# Reshaping a minibinder against a Clostridiaceae DUF6935 protein

The surface covered by this binder combined a charged helix, a loop rich in polar residues, and a stretch of small or hydrophobic side chains near the target's C-terminus. The target was a DUF6935 domain-containing protein from a Clostridiaceae bacterium, and the 63-residue minibinder met it mainly with two strands and a long helix.

Target sequence: MAEVFAKIPATLAEFQELADQGMDTPENTAALFFVALEAMISESRSEGLAMINVLKGPQPMSRHEESFLKDRIMDKPWLARAYFQGATPENNYAPNEPLTLIFERDTRPQEPGFARVYIKTPAFDSKRGMQLRSKGGKWYIWEYSAVVTGVRIPVSEDPWA

Starting binder: GNIVPVLIDVEVEAPDGRIVRRRYREPVPNPSLVPPEEYAAVVRGRRAELRHKLAAELRRAAQ

Here is the predicted structure of the unmutated complex.
Amino acid sequence: MAEVFAKIPATLAEFQELADQGMDTPENTAALFFVALEAMISESRSEGLAMINVLKGPQPMSRHEESFLKDRIMDKPWLARAYFQGATPENNYAPNEPLTLIFERDTRPQEPGFARVYIKTPAFDSKRGMQLRSKGGKWYIWEYSAVVTGVRIPVSEDPWA
Amino acid sequence: GNIVPVLIDVEVEAPDGRIVRRRYREPVPNPSLVPPEEYAAVVRGRRAELRHKLAAELRRAAQ
């Protein structure tokens, strides 16, 4: 399932429009997480956190989760870009246009109201998963921490490359 | 699912040949909330990232 975006929204208001029209599938909500993460890294820390909390819905990020996420992006301006199609360690994670994310749905039995999706990137030797939870016809981020952990550094930053 | 700590040990050879060992207390996905194969890959990836960072730190300190 391909999720396509023309640009990274710079403000919560722009992002909210995407969320209002979307979040109707696990894949769309998962894609919006990477859009919000890139906004957090490249546009505004506070706007990006607010965007992620839109995706978290009834259960916003705890202070512990915020600290964890800030730590994972602090020295990795490329972190979110690594997941967009065309981005590789060899090209400094420069994605194709339009910005595209491709997910695979986990077909194994899930707990009621839950879904798991997977995304592949040249940054890993295996796919990474996210878990989503449904409420009121929308899907919300339940677990995301695997996708921000252990992303391969770009070749230009690797002295052993 | 929550984020929980795990102890990760890394070992790097410094430019002067000295072996530097570090133990990190790292927040990672709760192993009960992700498939076991994904958890193993995540911890392996974080260890590699920490090892690379330590190696880069040691090279910078040697310049």
């Amino acid at each position: 399932m391909a999720e396509v975006f023309a640009k990274i929204p710079a403000t919560l208001a722009e992002f909210q429009e995407l969320a209002d029209q979307g979040m109707d599938t696990p894949e769309n909500t998962a894609a919006l997480f990477f859009v919000a993460l890139e906004a957090m890294i490249s546009e505004s820390r506070s706007e990006g956190l607010a965007m992620i909390n839109v995706l978290k819905g009834p259960q916003p990020m705890s202070r512990h989760e915020e600290s964890f996420l800030k730590d994972r992006i602090m020295d990795k301006p490329w972190l979110a870009r690594a997941y967009f199609q065309g981005a590789t360690p060899e090209n400094n994670y420069a994605p194709n246009e339009p910005l595209t994310l491709i997910f695979e749905r986990d077909t194994r039995p899930q707990e009621p109201g839950f879904a798991r999706v997977y995304i592949k990137t040249p940054a890993f030797d295996s796919k990474r998963g996210m878990q989503l939870r449904s409420k009121g016809g929308k899907w919300y981020i339940w677990e995301y921490s695997a996708v921000v952990t252990g992303v391969r550094i770009p070749v230009s930053e690797d002295p052993w490359a | 699912g929550n984020i929980v700590p795990v102890l990760i040990d890394v070992e790097v050879e410094a430019p002067d040949g000295r072996i530097v060992r570090r133990r990190y207390r790292e927040p990672v996905p709760n192993p009960s909330l992700v498939p076991p194969e994904e958890y193993a890959a995540v911890v392996r990836g974080r260890r590699a990232e920490l090892r690379h960072k330590l190696a880069a730190e040691l090279r910078r300190a040697a310049q």

All structures and binding outcomes here were predicted from modeled interfaces, and none was measured. Each variant was compared with the parent sequence, meaning the best design up to that point. Residues named below with numbers above 63 belong to the target, and the rest to the binder.

## 1. I3L, E38D, R46K

In the starting binder, Ile3 rested against the target's Glu65, Phe68 and Ser145. Glu38 lay along Arg128 and hydrogen-bonded to the Gly129 backbone, while Arg46 touched Arg72 and Thr149, close to the like charges of Arg72 and Lys76.

Together these conservative changes gave a large predicted loss and were discarded. No reliable binding pose emerged, so the cause could not be traced.

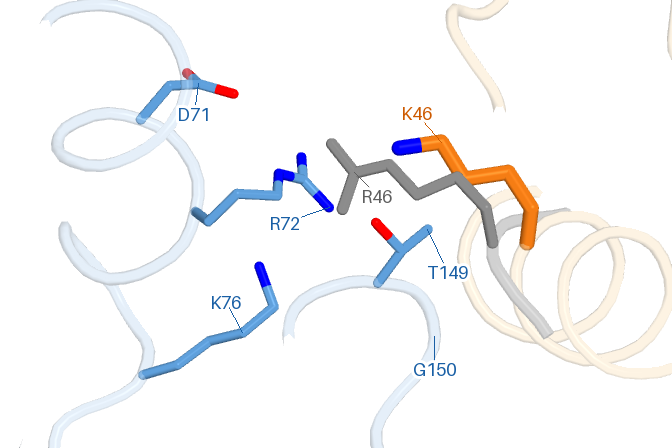
R46K near Arg72, Lys76 and Thr149, with the old side chain in gray, the new one in orange and target residues in blue. These views use one predicted model apiece and draw its polar contacts as dashes; the discussion ignores those that don't recur across predictions.

## 2. E26Q, P27Q, V42I, E49W

Glu26 formed a salt bridge with the target's Arg72, Pro27 touched Phe68 and made a backbone hydrogen bond to Arg72, and Val42 contacted Arg128, Ala146 and Thr149. Glu49 paired with Lys76 and hydrogen-bonded to the Gly150 backbone.

The variant was predicted to diminish binding sharply, and its placement was uncertain. Removing two acids that faced positive residues may have contributed.

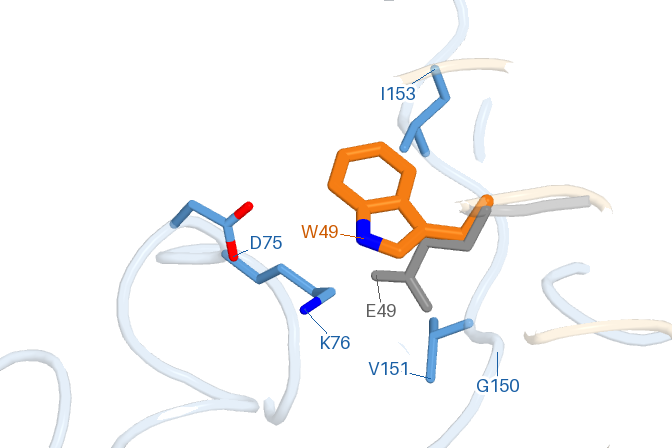
E49W near Lys76, Gly150 and Ile153, with the variant laid onto the parent's pose.

## 3. G45F

Gly45, in the binder's helix, only grazed the target's Gly150.

Predicted binding stayed about level, and the parent was kept. The new ring reached Phe124 and Arg152, but the Ile3–Ser145 and Arg46–Arg72 contacts disappeared, as did the hydrogen bond from Glu49 to Gly150. These effects may have canceled out.

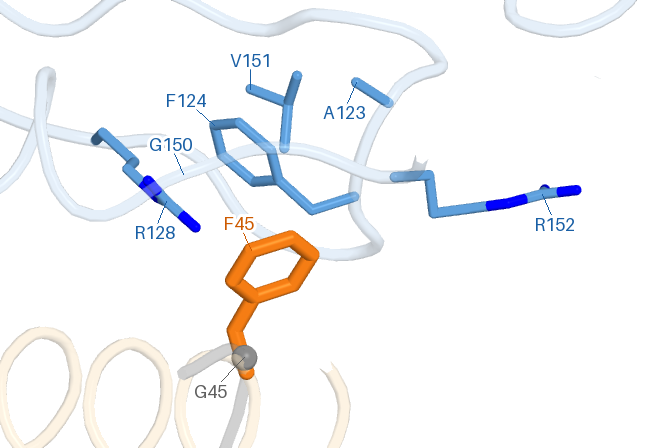
G45F beside the target's Phe124, Gly150 and Arg152.

## 4. E49Y

This change alone replaced the binder acid that engaged Lys76 and the Gly150 backbone.

It was expected to hurt binding badly, and the complex could no longer be modeled with confidence. Tyrosine is bulkier and cannot form the salt bridge, so the site probably depended on glutamate's charge, its shape or both.

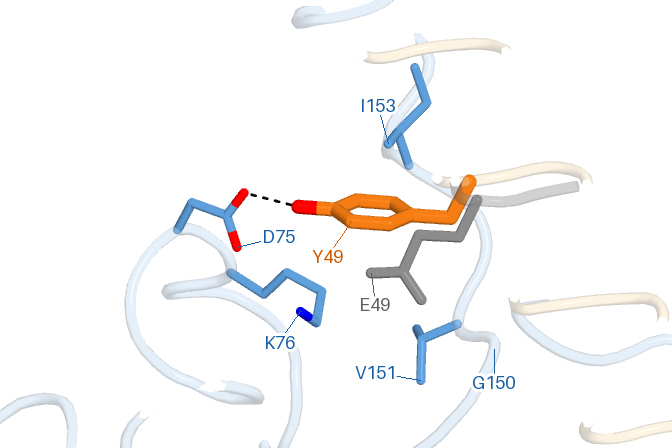
E49Y near the target's Lys76, Gly150 and Val151.

## 5. G45N

A polar side chain replaced the glycine that skimmed the target's Gly150.

No appreciable change in binding was predicted. Asn45 touched Phe124 and Gly150, while the Ile3–Ser145 and Arg46–Arg72 contacts were again lost. The position evidently had room, but filling it brought no net benefit in this parent.

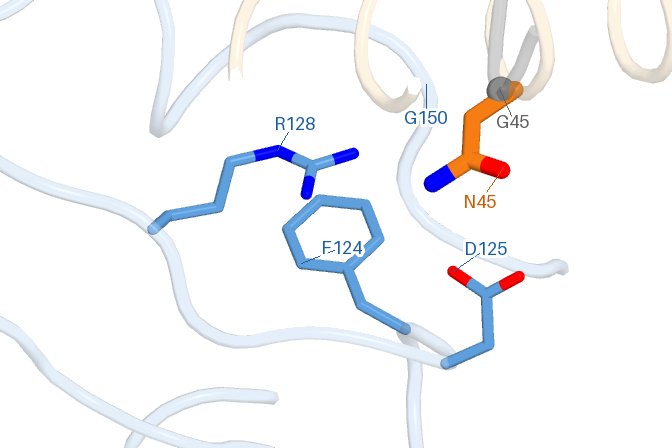
G45N beside the target's Phe124 and Gly150.

## 6. G45A

Alanine added just a methyl group at the same lightly contacting position.

The prediction was essentially unchanged, so glycine stayed. Ala45 settled against Gly150, and the same two contacts were lost as with asparagine. Although alanine generally suits a helix better than glycine, no advantage showed here.

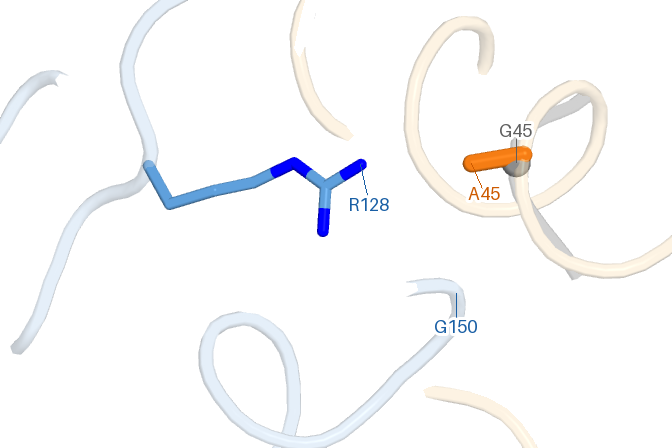
G45A with the target's Arg128 and Gly150.

## 7. P35S, R44Y, E49H

The binder's Pro35 brushed Arg108, Arg116 and Tyr118. Arg44 made a salt bridge with Asp125, and Glu49 made one with Lys76.

A steep predicted loss ruled this variant out. It had no dependable pose, plausibly because two charge pairs were removed at once.

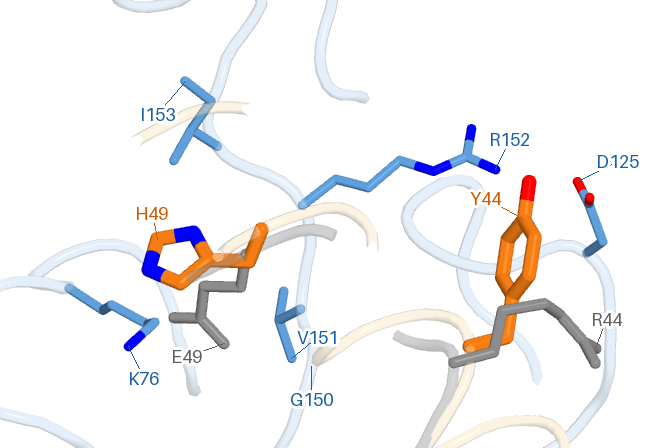
E49H and R44Y with the target's Lys76, Asp125 and Gly150.

## 8. G1A, I3L, P27R, E49L

Gly1 had no consistent contact with the target. Ile3 and Pro27 both touched Phe68, and Glu49 engaged Lys76 and Gly150.

The set was expected to hurt binding greatly, with no clear docking arrangement. Leucine could not replace Glu49's polar bonds, and Arg27 may have brought positive charge too near the target's Arg72.

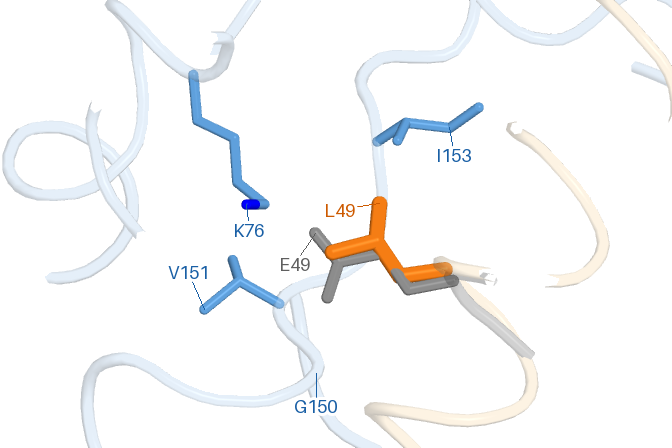
E49L near Lys76 and Gly150, with the variant superimposed on the parent's pose.

## 9. P27A, E38D, E49D, K53D

Pro27 contacted the target's Phe68 and Arg72, and Glu38 met Arg128 and Gly129. Glu49 and Lys53 formed neighboring salt bridges with Lys76 and Asp75, respectively.

Predicted binding fell heavily, and the pose was unresolved. Asp49 kept the charge but may have been too short, while Asp53 could have turned attraction to Asp75 into repulsion.

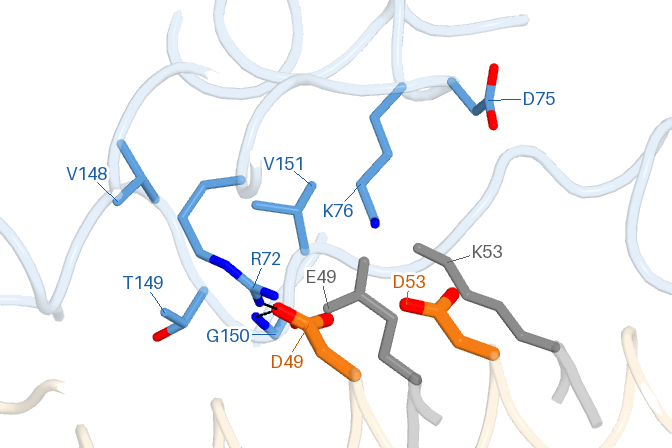
E49D and K53D near the target's Asp75, Lys76 and Gly150.

## 10. E26Y, A41P, E49Q

Glu26 and Glu49 paired with the target's Arg72 and Lys76, while Ala41 made only glancing contact with Ser126 and Arg128.

The result was another large predicted loss without a trustworthy pose. Both salt bridges were given up, and proline, which lacks a backbone NH, may also have distorted the binder's helix.

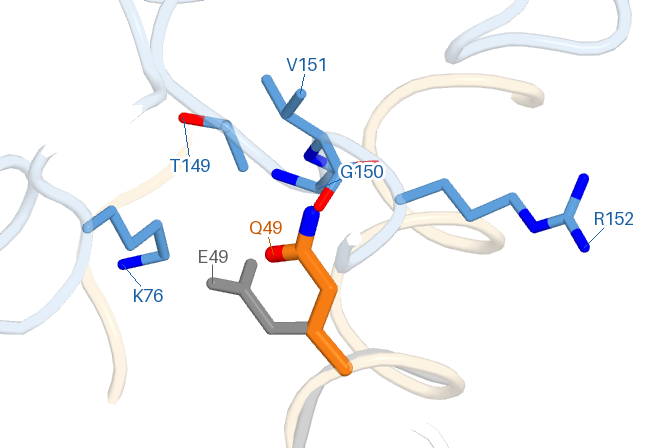
E49Q near Lys76 and Gly150, with the variant placed in the parent's pose.

## 11. E38K, G45A, E49N, R59F

Glu38 lay against the target's Arg128, Gly45 grazed Gly150, Glu49 paired with Lys76, and Arg59 rested on Pro159.

These changes were predicted to diminish binding severely, leaving the binder's position in doubt. G45A had been neutral alone, so likelier causes included placing lysine beside Arg128 and removing the charge at position 49.

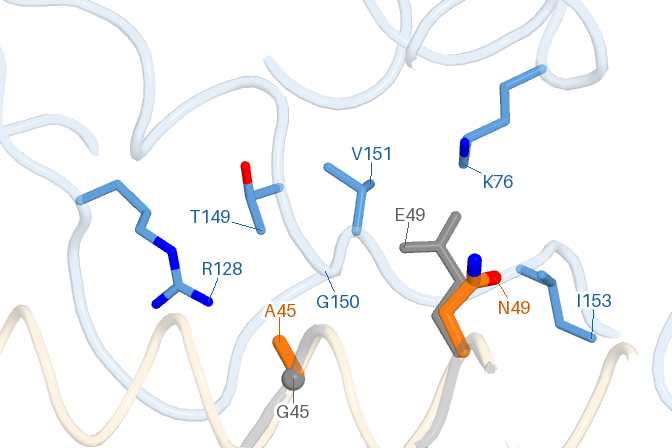
E49N and G45A near Lys76, Arg128 and Gly150, with the variant overlaid on the parent's pose.

## 12. P35D, E38D, A41E, R46L

Pro35 and Ala41 made only faint contacts, near the target's Arg108 and Ser126 respectively. Glu38 engaged Arg128 and Gly129, and Arg46 sat close to the positive Arg72 and Lys76.

The combination gave a predicted gain and became the parent sequence. Asp35 formed a salt bridge with Arg108 and a hydrogen bond to Tyr118, and Asp38 touched Lys127. Glu41 lay along Phe124, Asp125 and Ser126, hydrogen-bonding to the backbone of the latter two despite Asp125's like charge. Leu46 kept the Thr149 contact.

Elsewhere, Asn2 gained a hydrogen bond to Glu143 and Pro27 lost its bond to Arg72. A better charge match to this largely basic surface probably helped, though no single change could be credited.

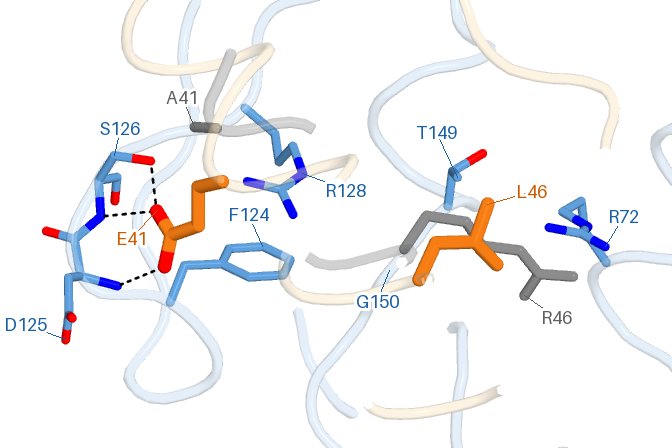
R46L and A41E with the target's Arg72, Phe124, Asp125, Ser126 and Thr149.

## 13. G45F

In the new parent, Gly45 still made only slight contact with the target's Gly150.

This time phenylalanine was predicted to boost binding, and it was carried forward. Its ring nestled against Phe124, Gly150, Val151 and Arg152. Asp35 added a salt bridge with Lys127 and Asp38 a hydrogen bond to Ser126, while Leu46 left Thr149.

The same change had been neutral in variant 3. The four intervening changes may have seated the helix so that the ring fitted more fully, which shows why a neutral change can be worth retesting.

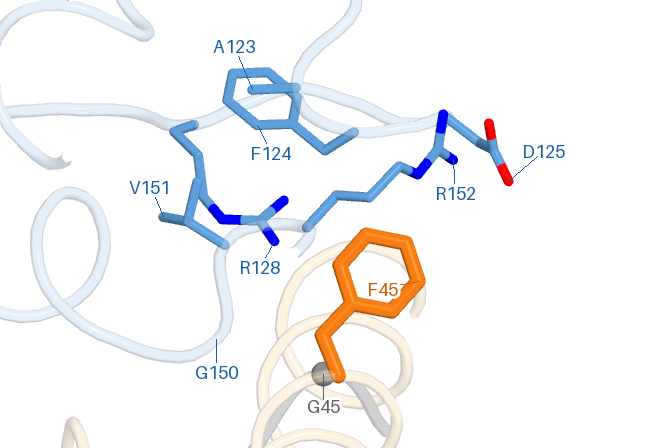
G45F among the target's Phe124, Gly150, Val151 and Arg152.

## 14. E26L, V28Q, E41M

Glu26 paired with the target's Arg72, although it also lay near the acidic Asp71, and Val28 brushed Thr149. Glu41 hydrogen-bonded to Asp125 and Ser126 and by now formed a salt bridge with Arg128.

A large predicted loss followed, so the parent stood. No convincing pose was found, perhaps because hydrophobic side chains could not supply either acid's polar bonds.

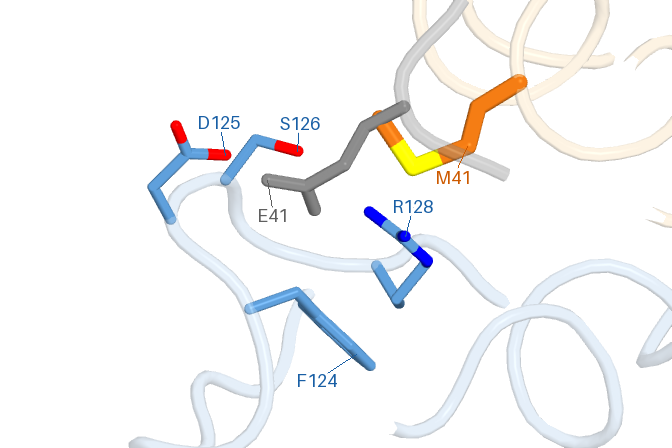
E41M beside the target's Asp125, Ser126 and Arg128.

## 15. I3L, V34L, A56R

Ile3 rested on the target's Phe68, Val34 only just reached Ala146, and Ala56 had no stable contact.

This variant was expected to help binding and became the parent sequence. Leu3 kept the Phe68 contact, Leu34 sat more firmly against Ala146, and Arg56 grazed Asp75. Glu49 gained contact with Ile153 and a hydrogen bond to the Val151 backbone, while the Asp38–Ser126 bond and a His52–Pro159 contact were lost.

Closer hydrophobic packing may explain the gain, but the changes were not separated. I3L had also appeared in two discarded variants, so those losses were weak evidence against it.

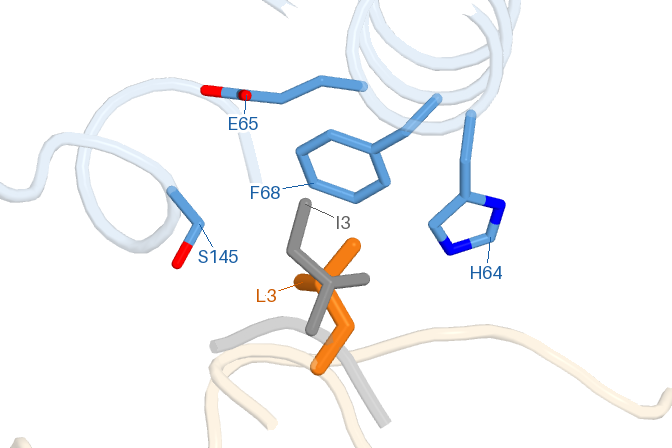
I3L near the target's Glu65, Phe68 and Ser145.

## 16. P27Y, P29S, D38T, V42T

Pro27 touched the target's Phe68, and Pro29 covered Ser145, Ala146 and Thr149. Asp38 held Lys127 through a salt bridge and a backbone hydrogen bond, and Val42 contacted Arg128 and Thr149.

Binding was predicted to drop sharply, with no well-defined complex, and the variant was set aside. It probably gave up nonpolar packing and proline rigidity along with a charge pair.

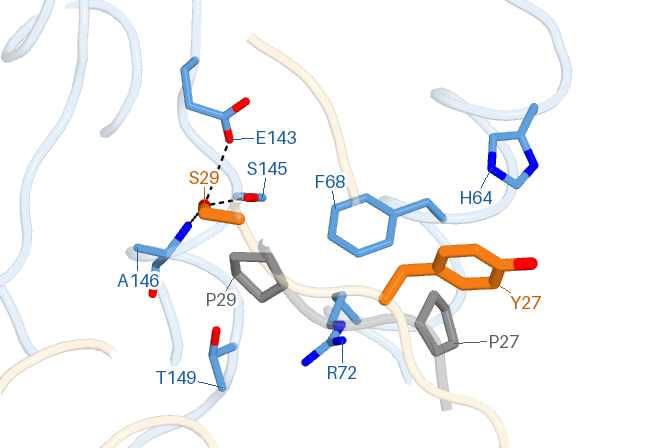
P29S and P27Y near the target's Phe68, Ser145, Ala146 and Thr149.

## 17. L3E, D38E, E41K, E49S

Leu3 lay against the target's Phe68, while Asp38, Glu41 and Glu49 formed salt bridges with Lys127, Arg128 and Lys76, respectively.

The changes were expected to hurt binding substantially and were not kept. The pose was too uncertain to interpret, but lysine facing Arg128, an acid against Phe68 and the loss of Glu49 were all plausible causes.

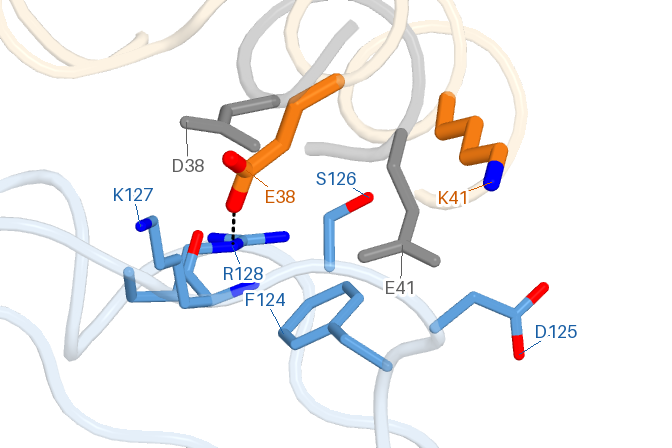
E41K and D38E near the target's Ser126, Lys127 and Arg128.

## What the predictions favored on this target

The best design was variant 15, which carried I3L, V34L, P35D, E38D, A41E, G45F, R46L and A56R. It had a confidently modeled interface and a large predicted gain over the starting binder.

Final binder: GNLVPVLIDVEVEAPDGRIVRRRYREPVPNPSLLDPEDYAEVVRFLRAELRHKLARELRRAAQ

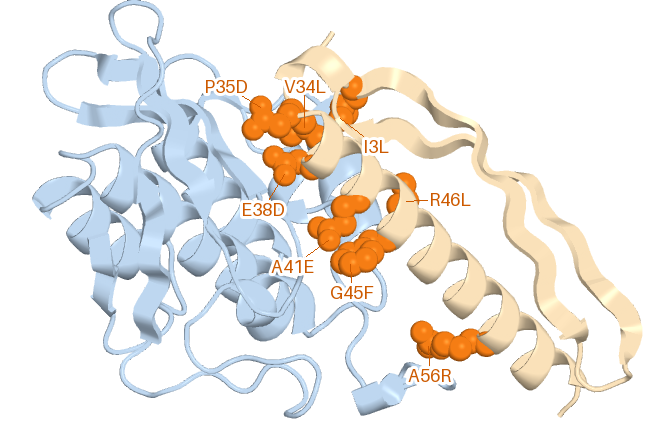
The final complex, with the target in pale blue, the binder in pale orange and side chains that differ from the start as orange spheres.

The predictions favored binder acids opposite the target's basic residues: Glu26 at Arg72, Asp35 at Arg108 and Lys127, Asp38 at Lys127, Glu41 at Arg128, and Glu49 at Lys76. Both Glu41 and Glu49 also hydrogen-bonded to the target's backbone. Every variant that replaced Glu49 showed a large predicted loss, although only tyrosine was tested alone.

Nonpolar side chains supplied much of the remaining interface. Leu3 and Pro27 covered Phe68, while Pro29, Leu34 and Val42 met the patch around Ala146 and Thr149. Phe45 filled the space between Phe124 and Arg152, and gave a predicted gain only once positions 35, 38, 41 and 46 had changed.

The predictions argued against neutralizing the paired acids, placing positive charge near Arg72, Lys76 or Arg128, and making the nonpolar contacts polar, though most of that evidence came from combined changes.